# A minibinder against a DUF4440 domain protein

The surface covered by this binder is formed by the target's N-terminal helix and a neighbouring stretch of strand, with hydrophobic side chains between them and charges around the rim. The target is a DUF4440 domain-containing protein from Actinomycetes, and the binder is a helical protein of 94 residues. All structures and outcomes here were predicted computationally, and none was tested experimentally.

Target sequence: MDVETLVLRLYAALGTGDEETLLAVLHPKFVGHFAEGMPVGAGRADGPGAARDHWWEIGAAYSARPIVEEIVPCLDGRLLVRGRYRGTRRSDGRPLDAAFTHLWNASDGRLTQLHQLTDTALW

Starting binder: DSLILDDFDLDDPEDRRRAKRFAWLLFVNGYLDFYFELSSNGEVDDDTEEAFDKFVERILDEFKEYLDEPRLRIFEALADQIREAIRRAKERQQ

Co-folded model of the target and the binder:
Amino acid sequence: MDVETLVLRLYAALGTGDEETLLAVLHPKFVGHFAEGMPVGAGRADGPGAARDHWWEIGAAYSARPIVEEIVPCLDGRLLVRGRYRGTRRSDGRPLDAAFTHLWNASDGRLTQLHQLTDTALW
Amino acid sequence: DSLILDDFDLDDPEDRRRAKRFAWLLFVNGYLDFYFELSSNGEVDDDTEEAFDKFVERILDEFKEYLDEPRLRIFEALADQIREAIRRAKERQQ
Repeated sequence: MDVETLVLRLYAALGTGDEETLLAVLHPKFVGHFAEGMPVGAGRADGPGAARDHWWEIGAAYSARPIVEEIVPCLDGRLLVRGRYRGTRRSDGRPLDAAFTHLWNASDGRLTQLHQLTDTALW
Repeated sequence: DSLILDDFDLDDPEDRRRAKRFAWLLFVNGYLDFYFELSSNGEVDDDTEEAFDKFVERILDEFKEYLDEPRLRIFEALADQIREAIRRAKERQQ
């Protein structure tokens, strides 16, 4: 399964709460670098379970989905995804429309790393 | 919200590359939208399945010539994944 298919399956799994698919596309040694300024779910996650916990924490605070604006296969095999998270903060309905960049690594048919940047001031 | 595809000169190689990227992003975002709707709405029925099939048909009808073979295989695999998710959701509601 190529890196682009893995990433799209992951985004869909996050949107539907499909934990089984999420854990299936992540390598056992996956490392997630969630944007440090996030109000929740910030920082380094070592392994699929920690990454899931970061994503679920974010999803508990925000009803939001990615809108993909650009997908760039990098020369070294990484995948760059650029887009926006759009939705609302669940606590008060405040709109969220924040740019993001995800840089994905993959190996052996699974995702091995995410580096996330986003405009955390808008979260 | 421009009609980006209508702005392309398809005889220009750069514009053909941009049109190809635009078509793929329409599919990608439509795929993600459909998953989000499945998670947000409680009821899934034969009308849901028909709506998804029409979405797939429209994308292929409008954009198939812009999808290369690897992208067509990804498209088909993701579409099959949603059809299976719809089927499972219908079974759970019985």

The binder's first helix ran across both elements, with L25 and V28 on target V68 and I71, L32 on target Y11 and A12, and D33 paired with target R65. Its third helix lay against the target helix. Each trial edited the parent sequence, meaning the best design up to that point.

## Trial 1: R21L/L25W/R71D

R21L/L25W/R71D brought a decline in predicted affinity, and no reliable binding mode emerged. R21 had only grazed target E70, but L25 had packed along the target strand from V68 to I71, where tryptophan may be too bulky. R71D also replaced a salt bridge to target E4 with a like charge. Either could have contributed.

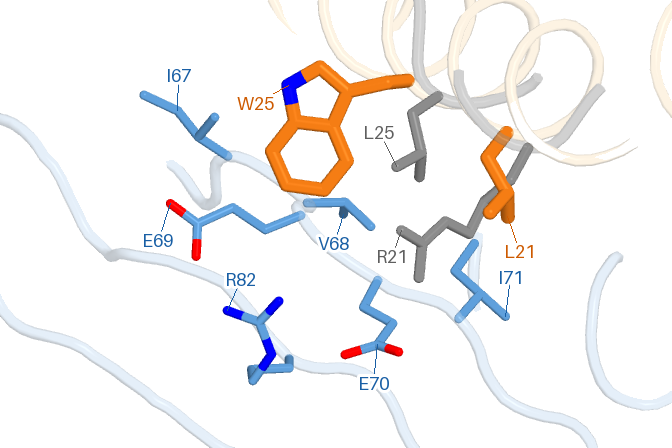
L25W and R21L overlaid on the parent pose near target V68, E70 and I71, with old side chains gray, new ones orange and target residues blue. Only one of the repeated predictions is pictured each time, with dashes for its possible hydrogen bonds; some don't hold up in repeat predictions, and the text doesn't count them.

## Trial 2: L32G

The prediction for L32G was a gain in binding, and the edit was kept. Glycine gave up the leucine's packing on target Y11 and A12 and only brushed R65. Elsewhere, binder W24 reached target L8, Y35 reached G15 and S40 hydrogen-bonded to S63, while L25 and Y31 lost some packing. Removing the side chain perhaps let the first helix settle differently.

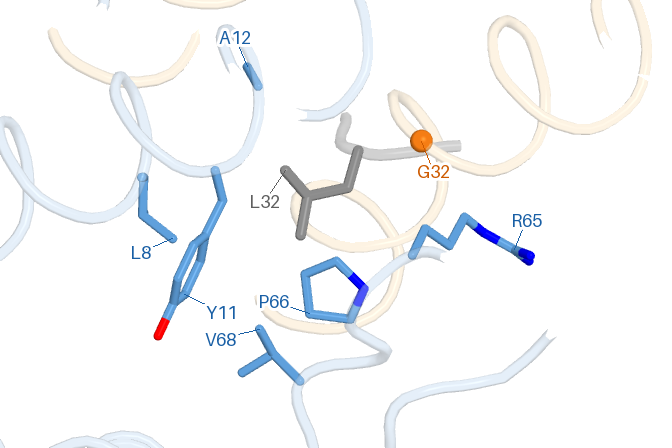
L32G beside target Y11, A12 and R65.

## Trial 3: L25I/V28Y/A77E

The L25I/V28Y/A77E variant was predicted to bind far more avidly and became the parent sequence. The pose shifted. Y28 kept the valine's contacts with target L8 and V68 and added Y11 and P66, plausibly using room left by L32. I25 moved from target E69 onto V68, E70 and I71, and in the third helix E77 formed a new salt bridge with target R9. Binder R21 also settled onto target E4, I71 and P73. The three edits share the credit.

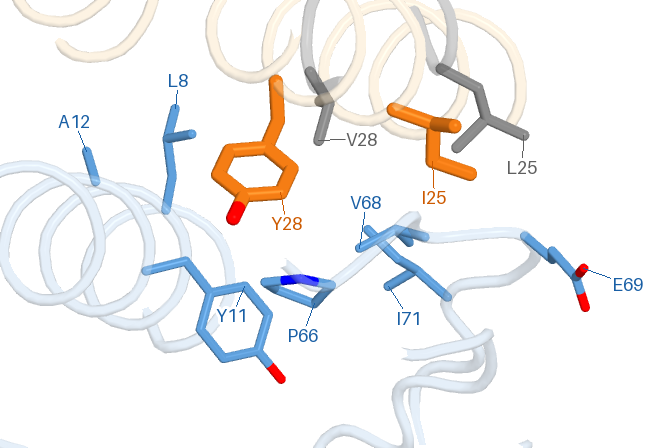
V28Y and L25I against target L8, Y11, P66, V68 and I71.

## Trial 4: I74L

With I74L, predicted affinity increased, and the edit was carried forward. Both side chains packed from the third helix onto target T5, L8 and R9, so leucine may simply fit better or favor the helix more. Binder Y35 also gained a hydrogen bond to the backbone of target G15.

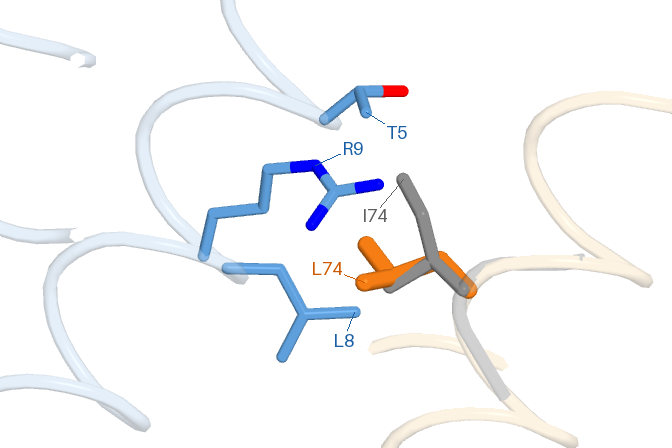
I74L against target T5, L8 and R9.

## Trial 5: Y28G/D33E/F36I

Y28G/D33E/F36I caused a steep decline in predicted affinity, leaving no dependable pose. Glycine removed the ring bridging the target's helix and strand, probably the largest disturbance. However, the edits also lengthened the acid paired with target R65 and replaced the phenylalanine lying on target S63, A64 and R65.

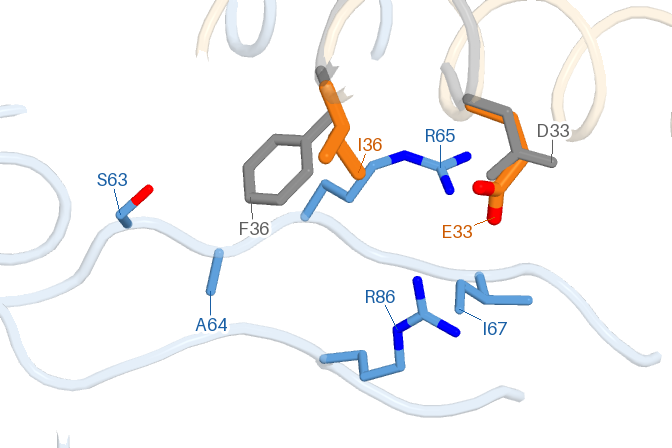
F36I and D33E overlaid on the parent pose near target S63, A64 and R65.

## Trial 6: Y28F/Y35R/L74K

The call for Y28F/Y35R/L74K was a large loss of predicted binding, with the binder's placement uncertain. Y35 had rested on target G15 and T16, and L74K put a positive charge by hydrophobic L8 and positive R9 of the target. With those changes present, the result cannot show whether Y28 needs its hydroxyl.

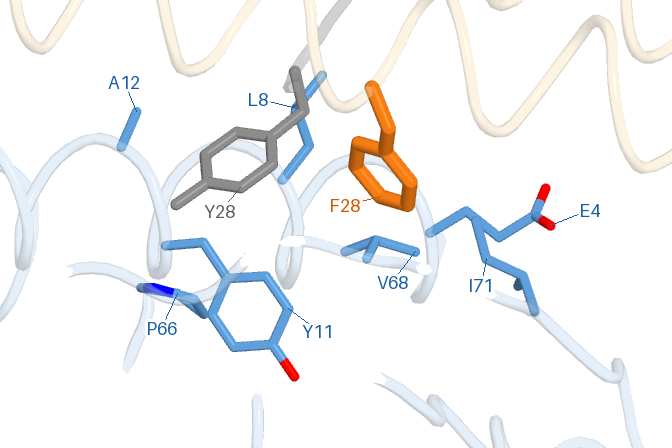
Y28F among target L8, Y11, P66 and V68.

## Trial 7: R92L

The R92L variant was expected to bind much less avidly than the parent sequence. Neither side chain, near the end of the third helix, made steady contact with the target. Binder N29 lost its packing on target V68 and Y35 its hydrogen bond to G15, but these small changes hardly explain the drop.

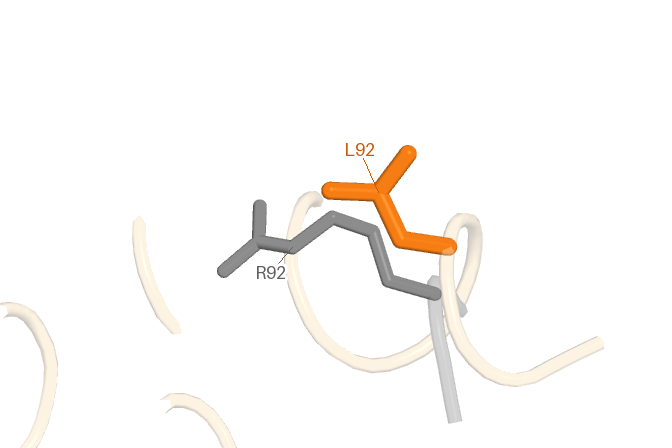
R92L, with no target residue close enough to be drawn.

## Trial 8: D1S/R71M

As a result of D1S/R71M, predicted affinity rose, and both edits were retained. Position 1 stayed clear of the target. M71 exchanged the arginine's salt bridge with target E4 for packing on E4 and T5, while binder K20 gained a salt bridge with target D2. The first helix may thus have been enough to satisfy this acidic corner. The two contacts lost in trial 7 disappeared here too, so they were evidently dispensable.

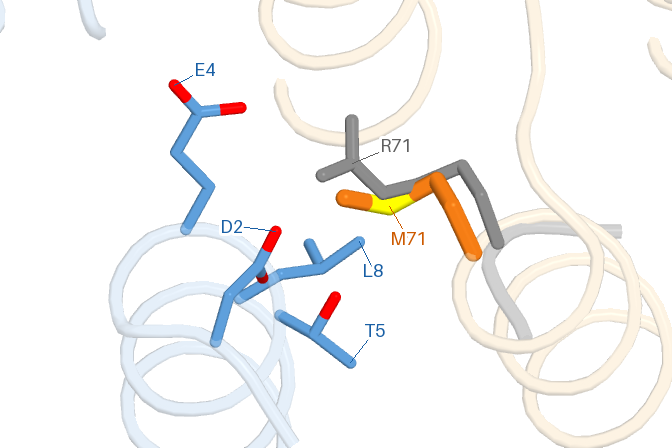
R71M beside target D2, E4 and T5.

## Trial 9: Y28S

Predicted affinity fell sharply with Y28S, and no convincing pose remained. This edit isolated the side chain that had packed on target L8, Y11, P66 and V68. Serine retains a hydroxyl but cannot span that hydrophobic patch, suggesting that the interface had come to depend on the ring's bulk.

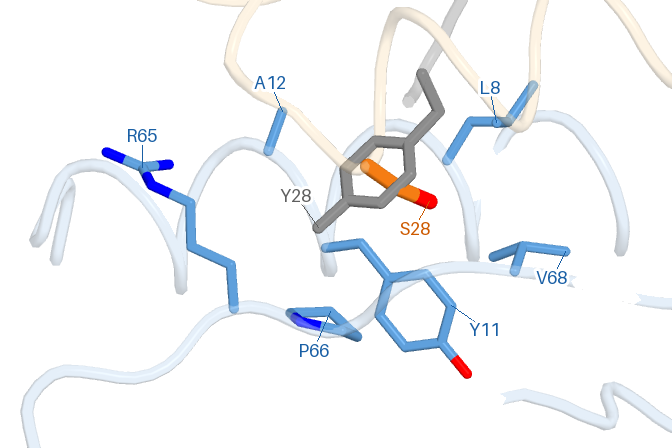
Y28S facing target L8, Y11, P66 and V68.

## Trial 10: K20N

The prediction for K20N was a heavy loss of binding, without a well-defined complex. From the first helix, K20 had formed salt bridges with both D2 and E4 of the target. Short, neutral asparagine can make neither, which points to a need for reach and positive charge here.

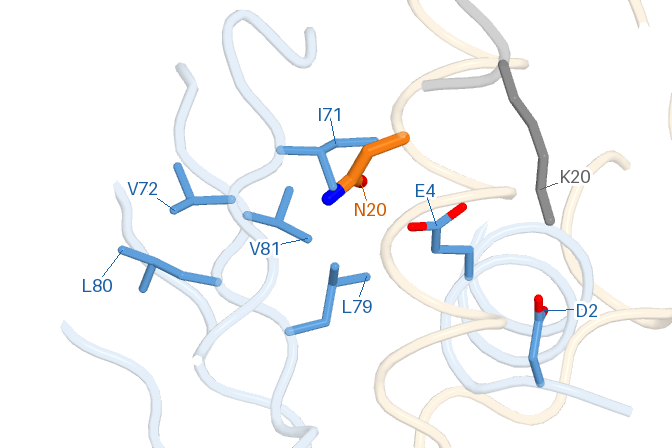
K20N overlaid on the parent pose near target D2 and E4.

## Trial 11: K20L/R21K/D33H

The K20L/R21K/D33H variant was predicted to bind far less avidly and could not be placed reliably. Leucine again removed the charge facing target D2 and E4, and histidine removed the acid paired with target R65. R21K kept its charge but altered the side chain packed on target E4, I71 and P73. Trial 10 suggests that the change at 20 could have sufficed.

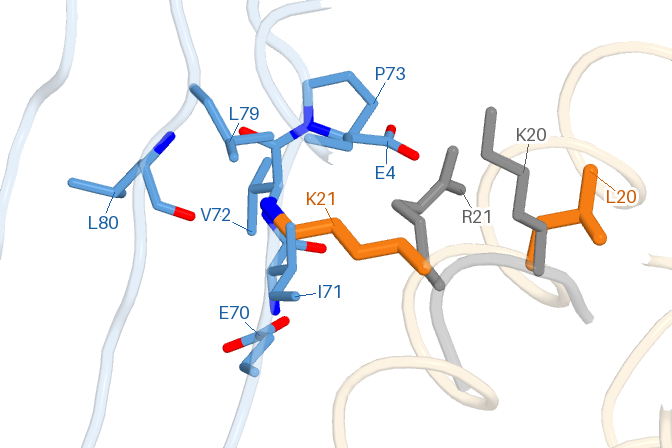
R21K and K20L overlaid on the parent pose near target E4, I71 and P73.

## Trial 12: K20R/S39Q/R73E

With K20R/S39Q/R73E, computed affinity increased, giving a new parent sequence. R20 preserved the salt bridges to target D2 and E4 and added a hydrogen bond to T5, as its broad guanidinium group allows. Binder R21 gained a salt bridge with target E4, and binder D68 no longer sat close to the like charge of target D2. Positions 39 and 73 had no steady target contact before or after, making K20R the likeliest contributor, although it was not tested alone.

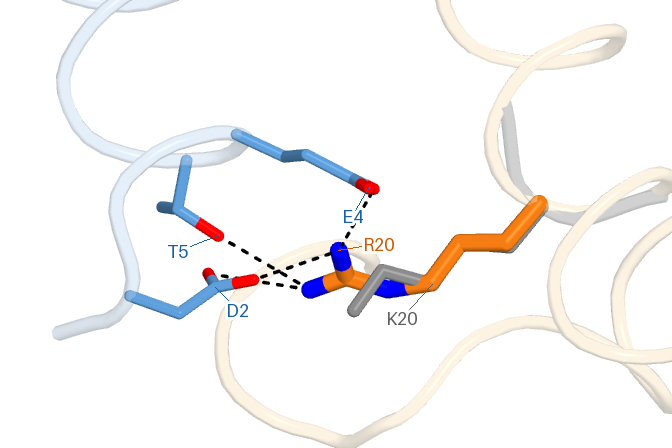
K20R with target D2, E4 and T5.

## Trial 13: R17E/W24N/Y35V

R17E/W24N/Y35V produced a large decline in predicted affinity and no credible pose. W24 had packed on target E4, V7, L8, Y11, V68 and I71 and hydrogen-bonded to the E4 backbone. Asparagine could hardly fill that space. By comparison, Y35 had touched only target T16, and R17 had no steady partner.

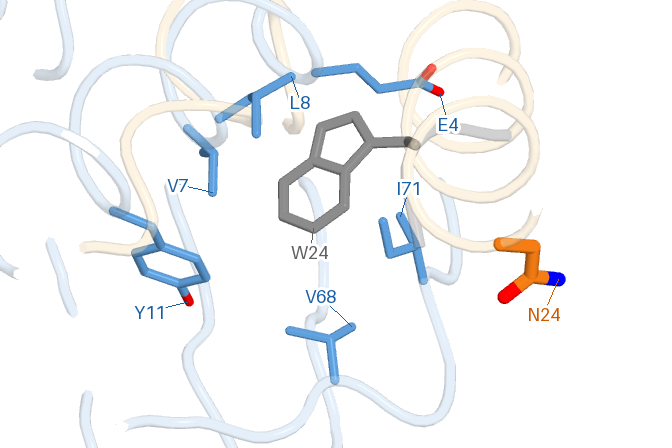
W24N overlaid on the parent pose among target V7, L8, Y11, V68 and I71.

## Trial 14: W24N/P70D

The call for W24N/P70D was a severe loss of predicted binding, again with no settled pose. P70, in the third helix, had only skimmed target T5. Loss of the tryptophan's packing seems the stronger explanation, though an added aspartate near the acidic corner could also hurt.

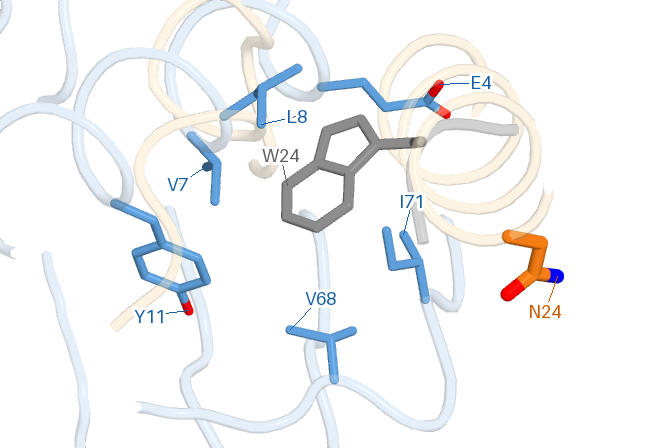
W24N overlaid on the parent pose near target E4, L8 and I71.

## Trial 15: R58H

The R58H variant was expected to bind about as well as the parent sequence and was not kept. Position 58 lies in the second helix, and neither side chain engaged the target.

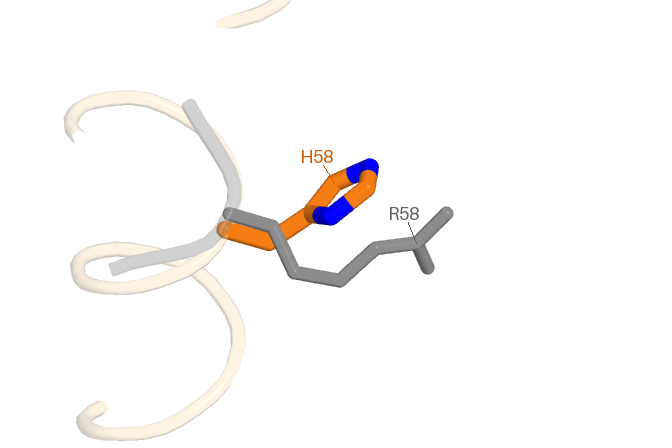
R58H, with no target residue within drawing range.

## Trial 16: R17E/E69P

After R17E/E69P, predicted affinity held, and the parent sequence stayed unchanged. Binder position 69 made no steady target contact with either side chain. E17 brought a like charge near target E4, binder D68 approached target D2, and R21 lost its salt bridge with E4. Those unfavorable changes were apparently tolerated, making R17E an unlikely sole cause of the drop in trial 13.

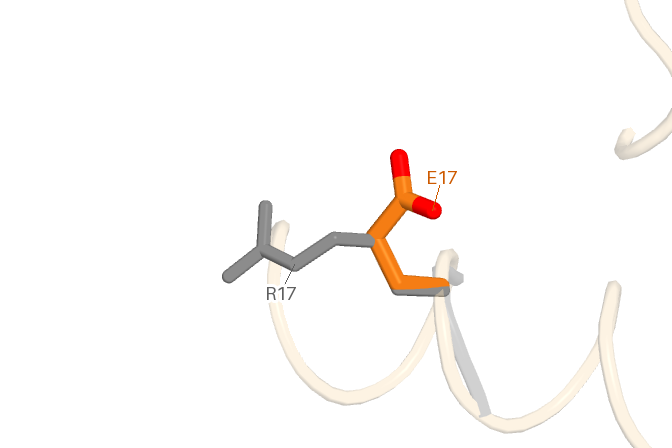
R17E, with no target residue near enough to appear.

## Trial 17: W24N/K54E/P70D

Predicted affinity declined steeply with W24N/K54E/P70D, and the pose was again unresolved. K54, in the second helix, had no steady target contact, and reversing its charge did not rescue the pair from trial 14. W24N was never tested alone, but every variant carrying it lost the pose, consistent with the tryptophan anchoring the interface.

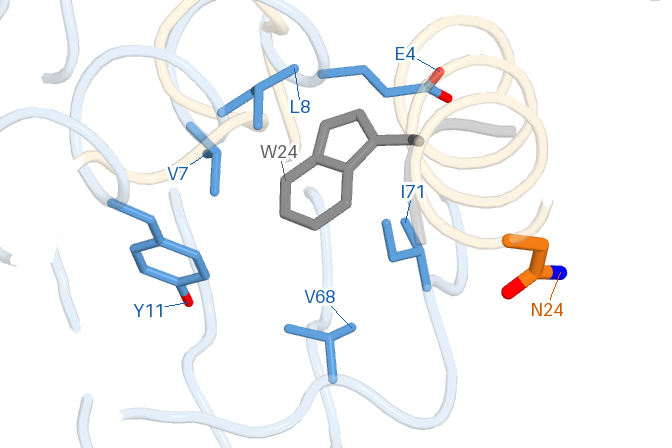
W24N overlaid on the parent pose beside target L8, Y11 and V68.

## What this target wants from a binder

The best design came from trial 12 and carried D1S/K20R/L25I/V28Y/L32G/S39Q/R71M/R73E/I74L/A77E. It had a confidently modelled interface and was predicted to bind far better than the starting design.

Final binder: SSLILDDFDLDDPEDRRRARRFAWILFYNGYGDFYFELQSNGEVDDDTEEAFDKFVERILDEFKEYLDEPMLELFEELADQIREAIRRAKERQQ

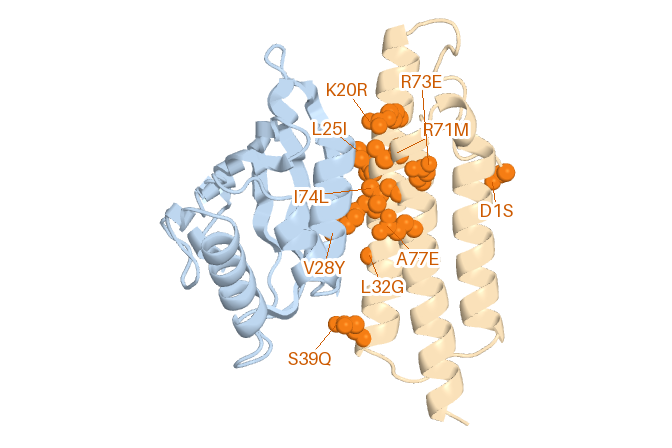
The final complex, with the target pale blue, the binder pale orange and side chains that differ from the start as orange spheres.

The predictions favor large aromatics at binder positions 24 and 28, covering target L8, Y11 and V68, with an aliphatic residue at 25 on the strand. Glycine was preferred to leucine at 32. From the third helix, M71, L74, F75 and L78 supplied hydrophobic packing along the target helix.

At the rim, the predictions favor a long, positive side chain at 20 for target D2 and E4, supported by R21. Binder D33 and E77 paired with target R65 and R9, although neither was tested in isolation.

The clearest things to avoid are small side chains at 28 and loss of the charge at 20, probably along with shrinking W24 or placing a positive charge at 74. Distance from the interface was no guarantee of safety, since R92L sharply lowered predicted binding without touching the target.